A phenylalanine, set in a loop between two aspartates, was the most distinctive residue of the site on UPF0102 protein A2V86_12675, the bacterial target of this nanobody. All structures and outcomes described here were computed, and none was measured.

Target sequence: MALRFLKKRGYHLIEKNYVCKLGEMDIIAREKDTLAFIEVKTRTSTFFGPPQLAVTSSKQRQLSKVALYYLKEKRLEDVKARFDVVAILLGQEGEEVELIRDAFDLNWP

Starting nanobody, numbered sequentially along the chain: QVQLVESGGGLVQAGDSLTLSCAASGRTFSSYAMGWFRQHPGKEREFVASIGSSGRLAYYADSVKGRFTISRDDVKNMVYLQMNSLKPEDTAVYYCAAISSPDMSRKASYYDYWGQGTQVTVSS

This is the structural model for those sequences.
């Protein structure tokens, strides 16, 4: 579902469920000349307004470590890279999927 | 092709609440993700909040999370920013912006249309 959504947005899948010694990355994909490291988040709708989609600072650091490890392992020194979030909203009439491009910057300690 | 006009700014005291409004004109407001940015004196614009075209999902900067709420009304072509528990650090010019896409972003470079801004001043 997230992969099908991303394909419709012009993303080309490279990896799903990438795992290394530093952690995991849900999706790694390419959009044009940019490599996107993608976190998938699932939320339930609330009547108090739109739910918050932010990735915690701790998770940002973990995902940053994984992304840098991937880039070094694949020798992608000159590649544009970014972090995206795919949000899945679960409702009574099915799922709604939204995308946040450039959801956070590289967060390195 | 979209014009955005902010209103609702003003001078308030720390701890107060304030609601900013953004009136949008144009043919495709309901198809666009919307955002609020702010600019402190002498600084670059910084992200505050974004809301997707459906109005069901939003994204907030850490500095405002829990205090600010973005919403939209596609019938009235309005975007709102409810600001609670205001702090002097929230003093800035606030800009409404739109992306020619249903998808959100925190980066100003993704936003195609910008309002003129409304001043918010929070005194201690």
């Amino acid at each position: 579902m997230a992969l099908r959504f991303l394909k419709k947005r012009g993303y080309h899948l490279i990896e799903k469920n990438y795992v290394c010694k530093l952690g995991e990355m849900d999706i790694i994909a390419r959009e044009k000349d940019t490599l996107a490291f993608i976190e998938v988040k699932t939320r339930t709708s609330t009547f108090f307004g739109p739910p918050q989609l932010a990735v915690t600072s701790s998770k940002q650091r973990q995902l940053s470590k994984v992304a840098l490890y991937y880039l070094k392992e694949k020798r992608l020194e000159d590649v544009k890279a970014r972090f995206d979030v795919v949000a899945i909203l679960l409702g009574q009439e099915g799922e709604e999927v939204e995308l946040i491009r450039d959801a956070f910057d590289l967060n390195w300690p | 092709q979209v014009q955005l006009v902010e209103s609702g700014g003003g001078l308030v005291q720390a701890g107060d609440s304030l609601t900013l409004s953004c009136a949008a004109s144009g043919r495709t407001f309901s198809s666009y993700a919307m955002g609020w940015f702010r600019q402190h004196p002498g600084k670059e614009r910084e992200f505050v909040a974004s809301i997707g075209s459906s109005g069901r999902l939003a994204y907030y900067a850490d500095s405002v999370k829990g205090r600010f709420t973005i919403s939209r009304d596609d019938v009235k072509n309005m975007v709102y920013l409810q600001m609670n528990s205001l702090k002097p650090e929230d003093t800035a010019v606030y800009y409404c912006a739109a992306i020619s896409s249903p998808d959100m972003s925190r980066k100003a470079s993704y936003y195609d249309y910008w309002g003129q801004g409304t001043q918010v001043t929070v005194s201690s």

That phenylalanine, F104, lay just beyond a target strand running through E98 to R101. The binder's CDR3 followed this strand into the loop, while its CDR2 reached the strand and a second target loop around P51 and L53.

## Candidate 1: M104Q and R106N

Predicted binding after the CDR3 edits M104Q and R106N was on par with that of the starting design, and neither was kept. Glutamine preserved methionine's backbone hydrogen bonds to target L99 and R101 and its packing on I100. Asparagine retained only target A103 among arginine's partners, losing the D105 salt bridge, which suggested that this charge pair was dispensable.

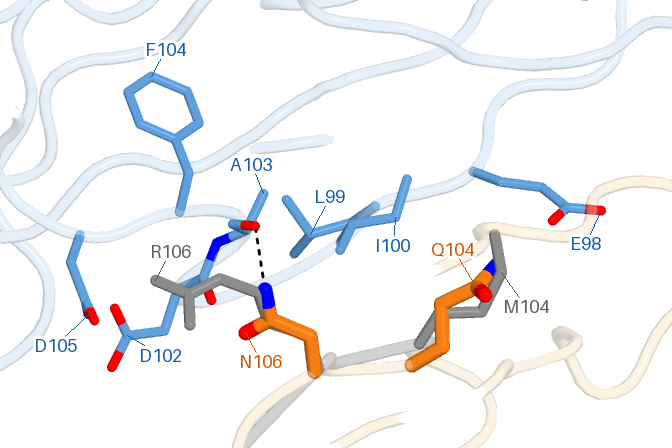
R106N and M104Q near target I100 and D102 to D105, with old side chains gray, new ones orange and target residues blue. Each close-up shows one of several predicted models, with close polar atoms joined by dashes; the description keeps to bonds found in a majority of the models.

## Candidate 2: R106H

With R106H in CDR3, predicted affinity rose sharply, and this became the working design. Histidine still packed on target A103 and F104, traded the D105 salt bridge for a hydrogen bond, and paired backbone to backbone with D102. Farther away, binder A58 and Y60 gained backbone hydrogen bonds to target L53. The compact polar ring may have let the whole nanobody seat better.

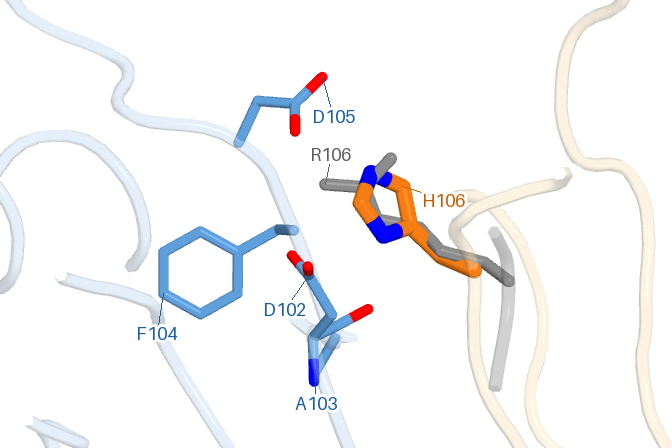
R106H beside target D102, A103, F104 and D105.

## Candidate 3: R56K and S100D

Bearing R56K in CDR2 and S100D in CDR3, the binder was predicted to bind more strongly, and both edits were carried forward. Lysine kept arginine's packing and salt bridge with target E96, and neither residue at binder position 100 made steady contact. The contacts did not explain the gain.

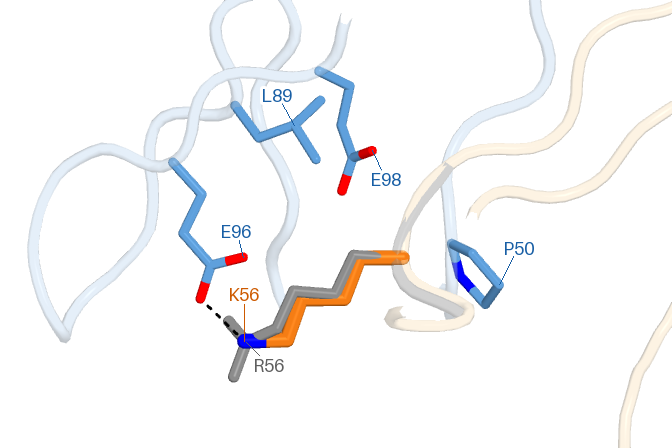
R56K near target L89, E96 and E98.

## Candidate 4: Y59M

According to the model, Y59M in CDR2 greatly decreased binding and was dropped. Tyrosine had packed on target L53, A54, V55, I100 and A103 and hydrogen-bonded to the A103 backbone. The variant could not be placed reliably, perhaps because methionine lacks both the broad ring and the hydroxyl that linked the two loops.

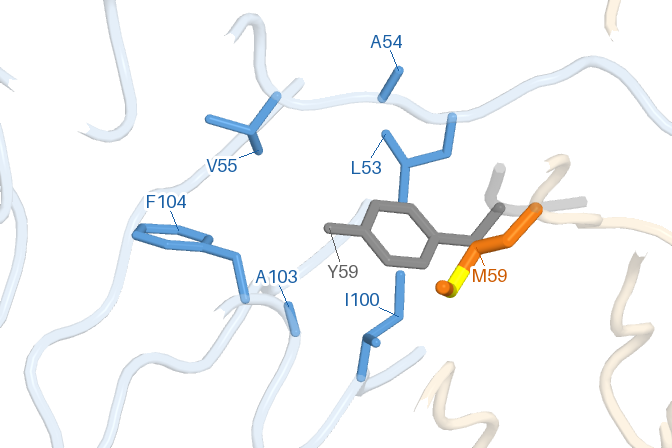
Y59M among target L53, A54, V55, I100 and A103.

## Candidate 5: G55Y and D103N

As for G55Y in CDR2 with D103N in CDR3, the binder ended up with far worse predicted binding and no dependable pose. Glycine had only grazed target P50, while aspartate had formed salt bridges with R9 and R101. Either the added bulk or the lost charge could have been responsible, and both edits were discarded.

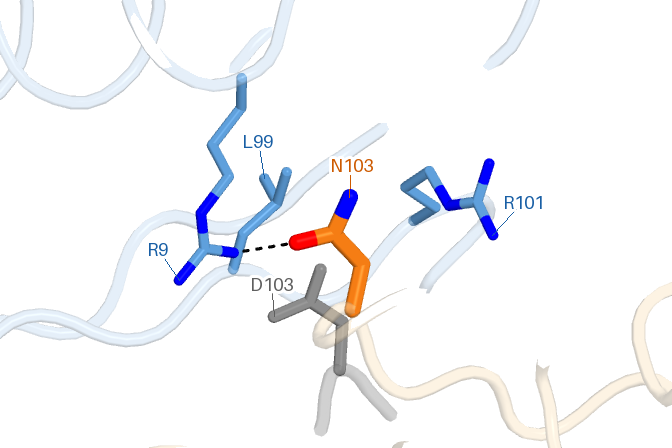
D103N beside target R9, L99 and R101.

## Candidate 6: M104V

Predicted binding after M104V was far worse than that of the working design, which stood. Methionine had lain on target I100 while its backbone paired with L99 and R101. Valine gave no settled pose. Since unbranched glutamine had preserved these contacts, valine was probably too short, or too bulky next to the backbone.

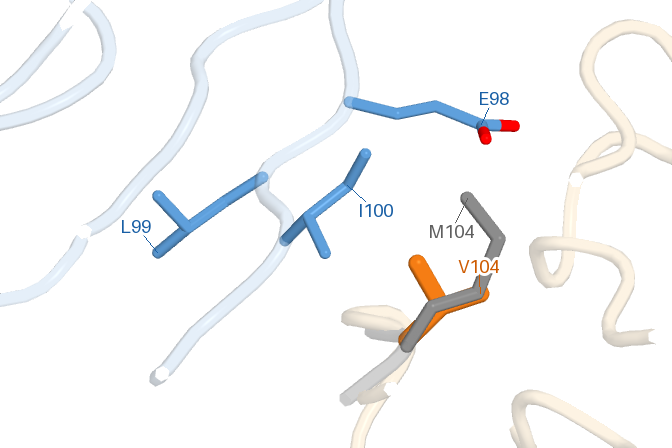
M104V against target E98, L99 and I100.

## Candidate 7: Y59A and Y110A

When Y59A and Y110A went into the binder, predicted affinity fell steeply, and the pair was rejected. Alanines stripped away both the CDR2 ring between the target loops and the CDR3 ring on target R101 and D102, leaving the complex uncertain. The first loss might have sufficed, so the value of Y110 remained unknown.

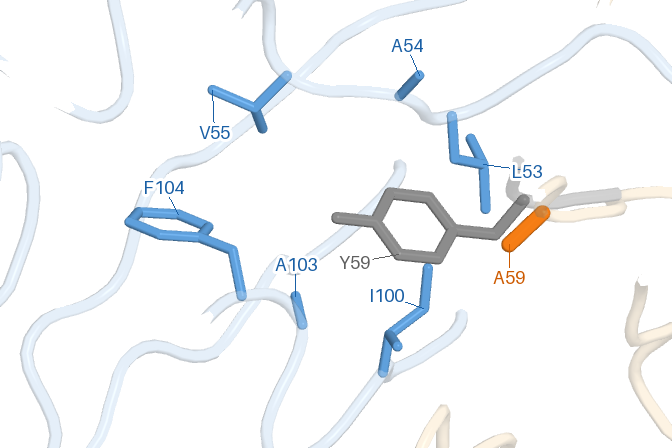
Y59A facing target L53, A54, V55, I100 and A103.

## Candidate 8: Y59K and S105T

Bearing Y59K and S105T, the binder was expected to bind far less strongly, and neither edit stayed. No reliable pose emerged. Lysine would have brought charge into tyrosine's largely nonpolar patch, and threonine added a methyl where CDR3's serine had hydrogen-bonded to the backbone of target R101 and D102. Their effects could not be separated.

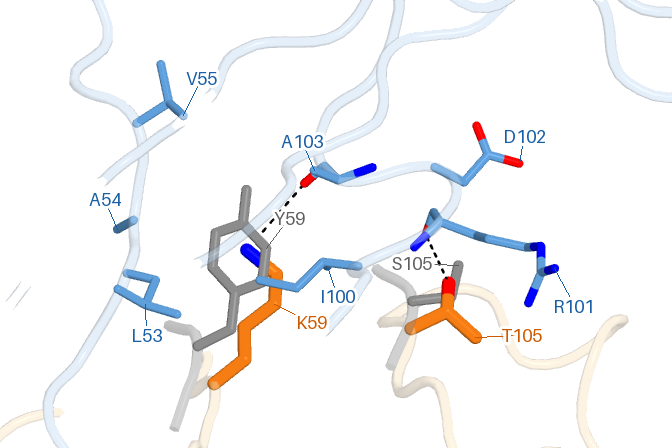
Y59K and S105T near target L53, I100, R101, D102 and A103.

## Candidate 9: G55Q and A58S

According to the model, G55Q and A58S in CDR2 severely weakened binding, so both were set aside. Glycine had sat at the edge of target P50, and alanine had paired its backbone with P51 and L53. The variant's position was unresolved. Larger, more polar side chains may not have suited so close an approach.

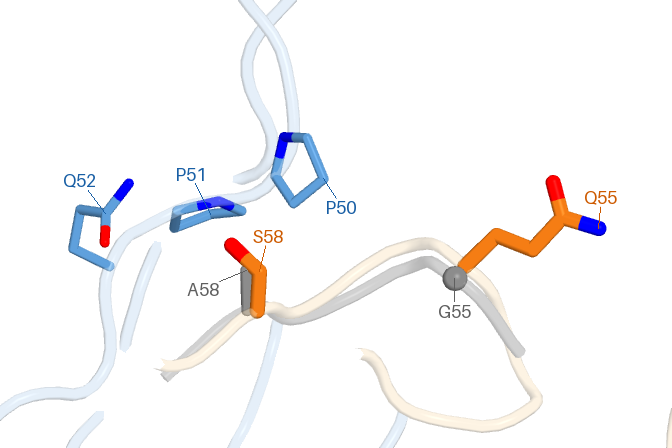
A58S and G55Q beside target P50, P51 and Q52.

## Candidate 10: D103L and H106M

As for D103L and H106M in CDR3, predicted binding ended up much worse, and the working design was unchanged. Leucine could not replace aspartate's salt bridges to target R9 and R101, and methionine was a poor substitute for histidine's hydrogen bond to D105. Either loss could explain the absence of a credible pose.

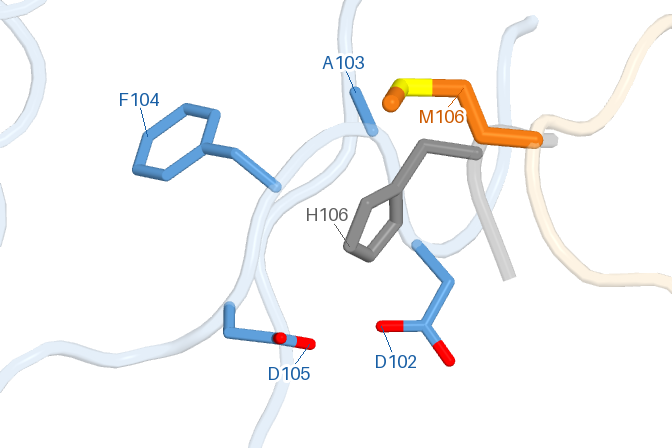
H106M next to target D102, A103, F104 and D105.

## Candidate 11: L57P

Computed binding after L57P in CDR2 was far below that of the working design, so leucine stayed. It had packed on target P51, L53, A87, L89 and E98. Proline yielded no trustworthy complex, plausibly because it filled less of this mostly hydrophobic patch and constrained the backbone beside binder A58.

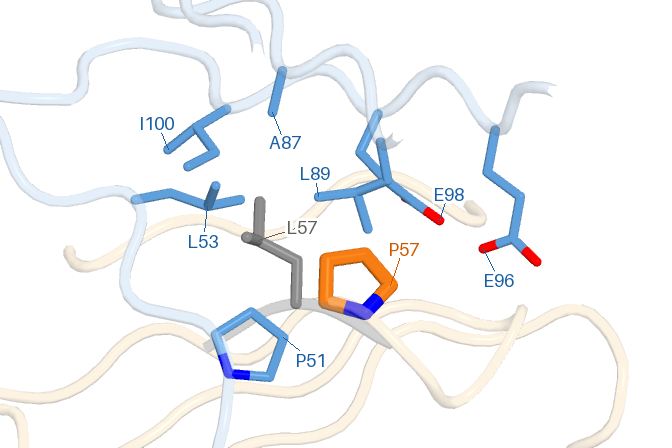
L57P among target P51, L53, A87, L89 and E98.

## Candidate 12: A58R

With A58R in the binder, predicted affinity dropped heavily, and the edit was abandoned. Alanine had held CDR2 against target P51 and L53 through backbone hydrogen bonds. The arginine variant could not be positioned with confidence, consistent with there being little room for a larger polar side chain.

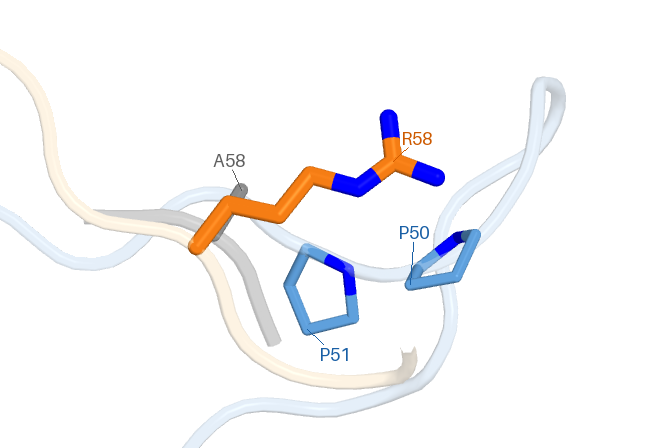
A58R beside target P50 and P51.

## Candidate 13: G52S and D103E

Bearing G52S in CDR2 and D103E in CDR3, the binder was modelled as binding much less strongly, and both were dropped. Serine, like glycine, only brushed target E98. Glutamate kept aspartate's salt bridges to R9 and R101 and its packing on L99, adding packing on R9. These contacts offered no explanation for the loss.

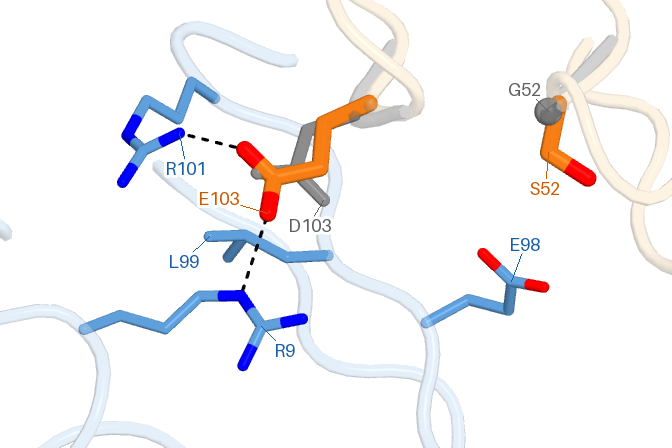
D103E and G52S near target R9, E98, L99 and R101.

## Candidate 14: H106L

According to the model, H106L sharply decreased binding, so histidine was retained. It had packed along target D102 to F104 and hydrogen-bonded to D102 and D105. Leucine, which left the pose undetermined, is similar in size but wholly nonpolar, suggesting that this acidic loop needed a hydrogen-bonding side chain.

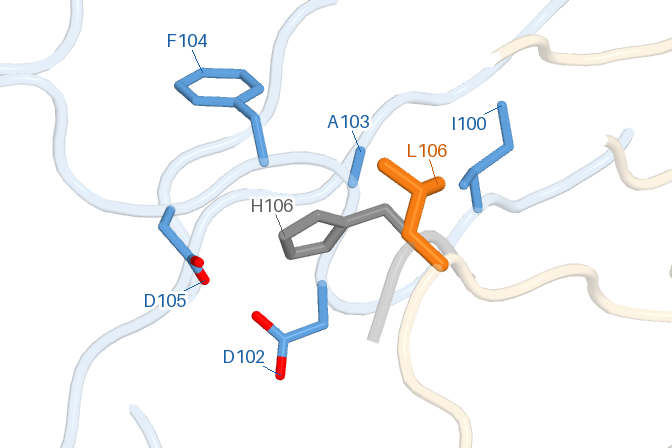
H106L against target D102, A103, F104 and D105.

## Candidate 15: K56R and H106R

As for K56R and H106R, which restored the original arginines, predicted binding ended up far worse and neither was kept. Position 56 held its salt bridge to target E96. R106 regained its bridge to D105 but lost the backbone pairing with D102, and the backbone bonds from binder A58 to target P51 and binder Y60 to target L53 disappeared. This largely mirrored candidate 2, pointing to position 106 as the likelier cause.

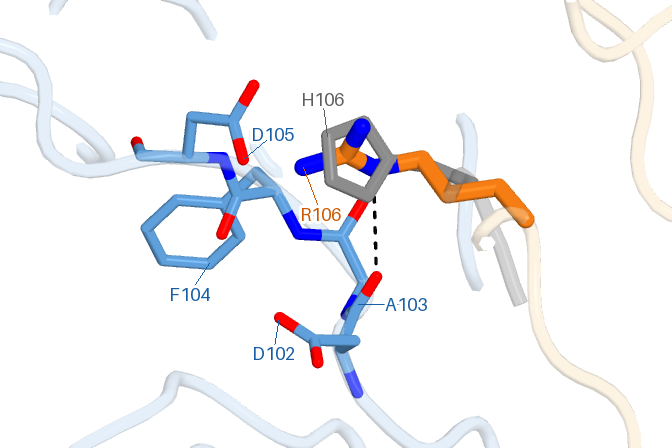
H106R beside target D102, A103, F104 and D105.

## Candidate 16: S31T and K107N

Predicted binding after S31T in CDR1 and K107N in CDR3 was better than that of the working design, and both were adopted. Position 31 made no steady contact before or after. Asparagine gave up lysine's salt bridge to target D105, kept the packing on D102 and added a hydrogen bond to it. A short polar group may have fitted better, though neither edit was tried alone.

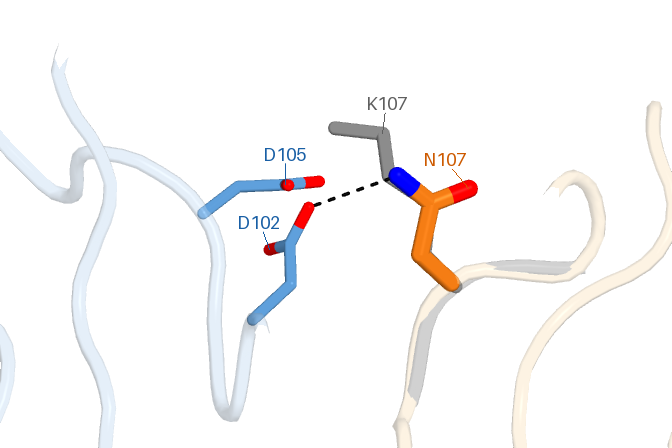
K107N near target D102 and D105.

## Candidate 17: S54A and L57H

When S54A and L57H went into CDR2, expected affinity fell a long way, and both were rejected. Alanine lost serine's hydrogen bond to target E98. Histidine hydrogen-bonded to E98 and reached I88 but lost leucine's contact with P51. Binder K56 lost its salt bridge to target E96, and binder D62 left target T56 and S57, suggesting that the loop and adjoining framework had shifted.

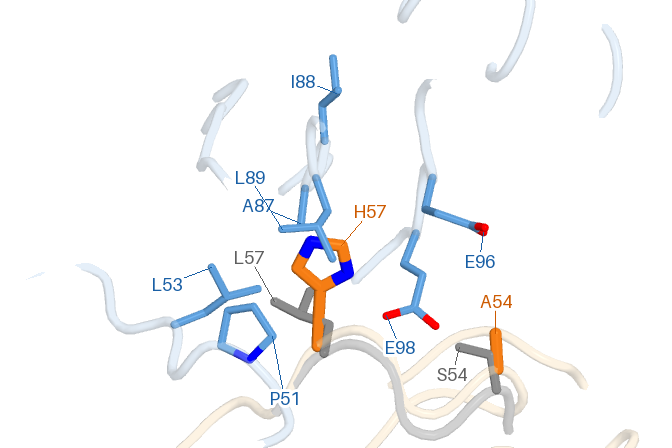
L57H and S54A near target P51, L53, A87, L89 and E98.

## What the target wants

The best design was candidate 16, carrying S31T, R56K, S100D, R106H and K107N. It was predicted to bind far better than the start, with moderate confidence in its interface.

Final sequence: QVQLVESGGGLVQAGDSLTLSCAASGRTFSTYAMGWFRQHPGKEREFVASIGSSGKLAYYADSVKGRFTISRDDVKNMVYLQMNSLKPEDTAVYYCAAIDSPDMSHNASYYDYWGQGTQVTVSS

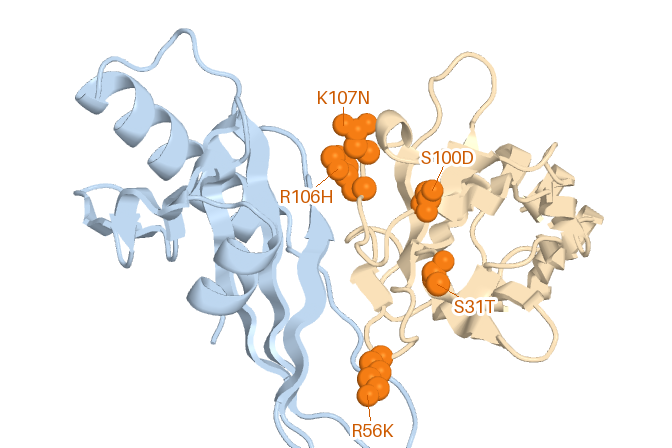
The final complex, with the target pale blue, the binder pale orange and side chains that differ from the start as orange spheres.

In CDR3, the predictions favored histidine at 106 against the target's D102 to D105 loop, the only gain traced to a single edit. They also favored a long unbranched side chain at 104, over target I100. Aspartate at 103, facing target R9 and R101, and asparagine at 107, beside target D102, were preferred only on the evidence of paired edits.

In CDR2, the predictions favored tyrosine at 59 between the target loops, leucine at 57 on the hydrophobic patch, and a small alanine at 58 with its backbone paired to the target. Binder S54 and K56 supplied polar partners for target E98 and E96.

The edits to avoid, by these predictions, were removing the ring at 59, proline at 57, bulk at 58, valine at 104, and nonpolar residues or arginine at 106. Salt bridges to target D105 appeared unnecessary, since both were given up as predicted binding improved.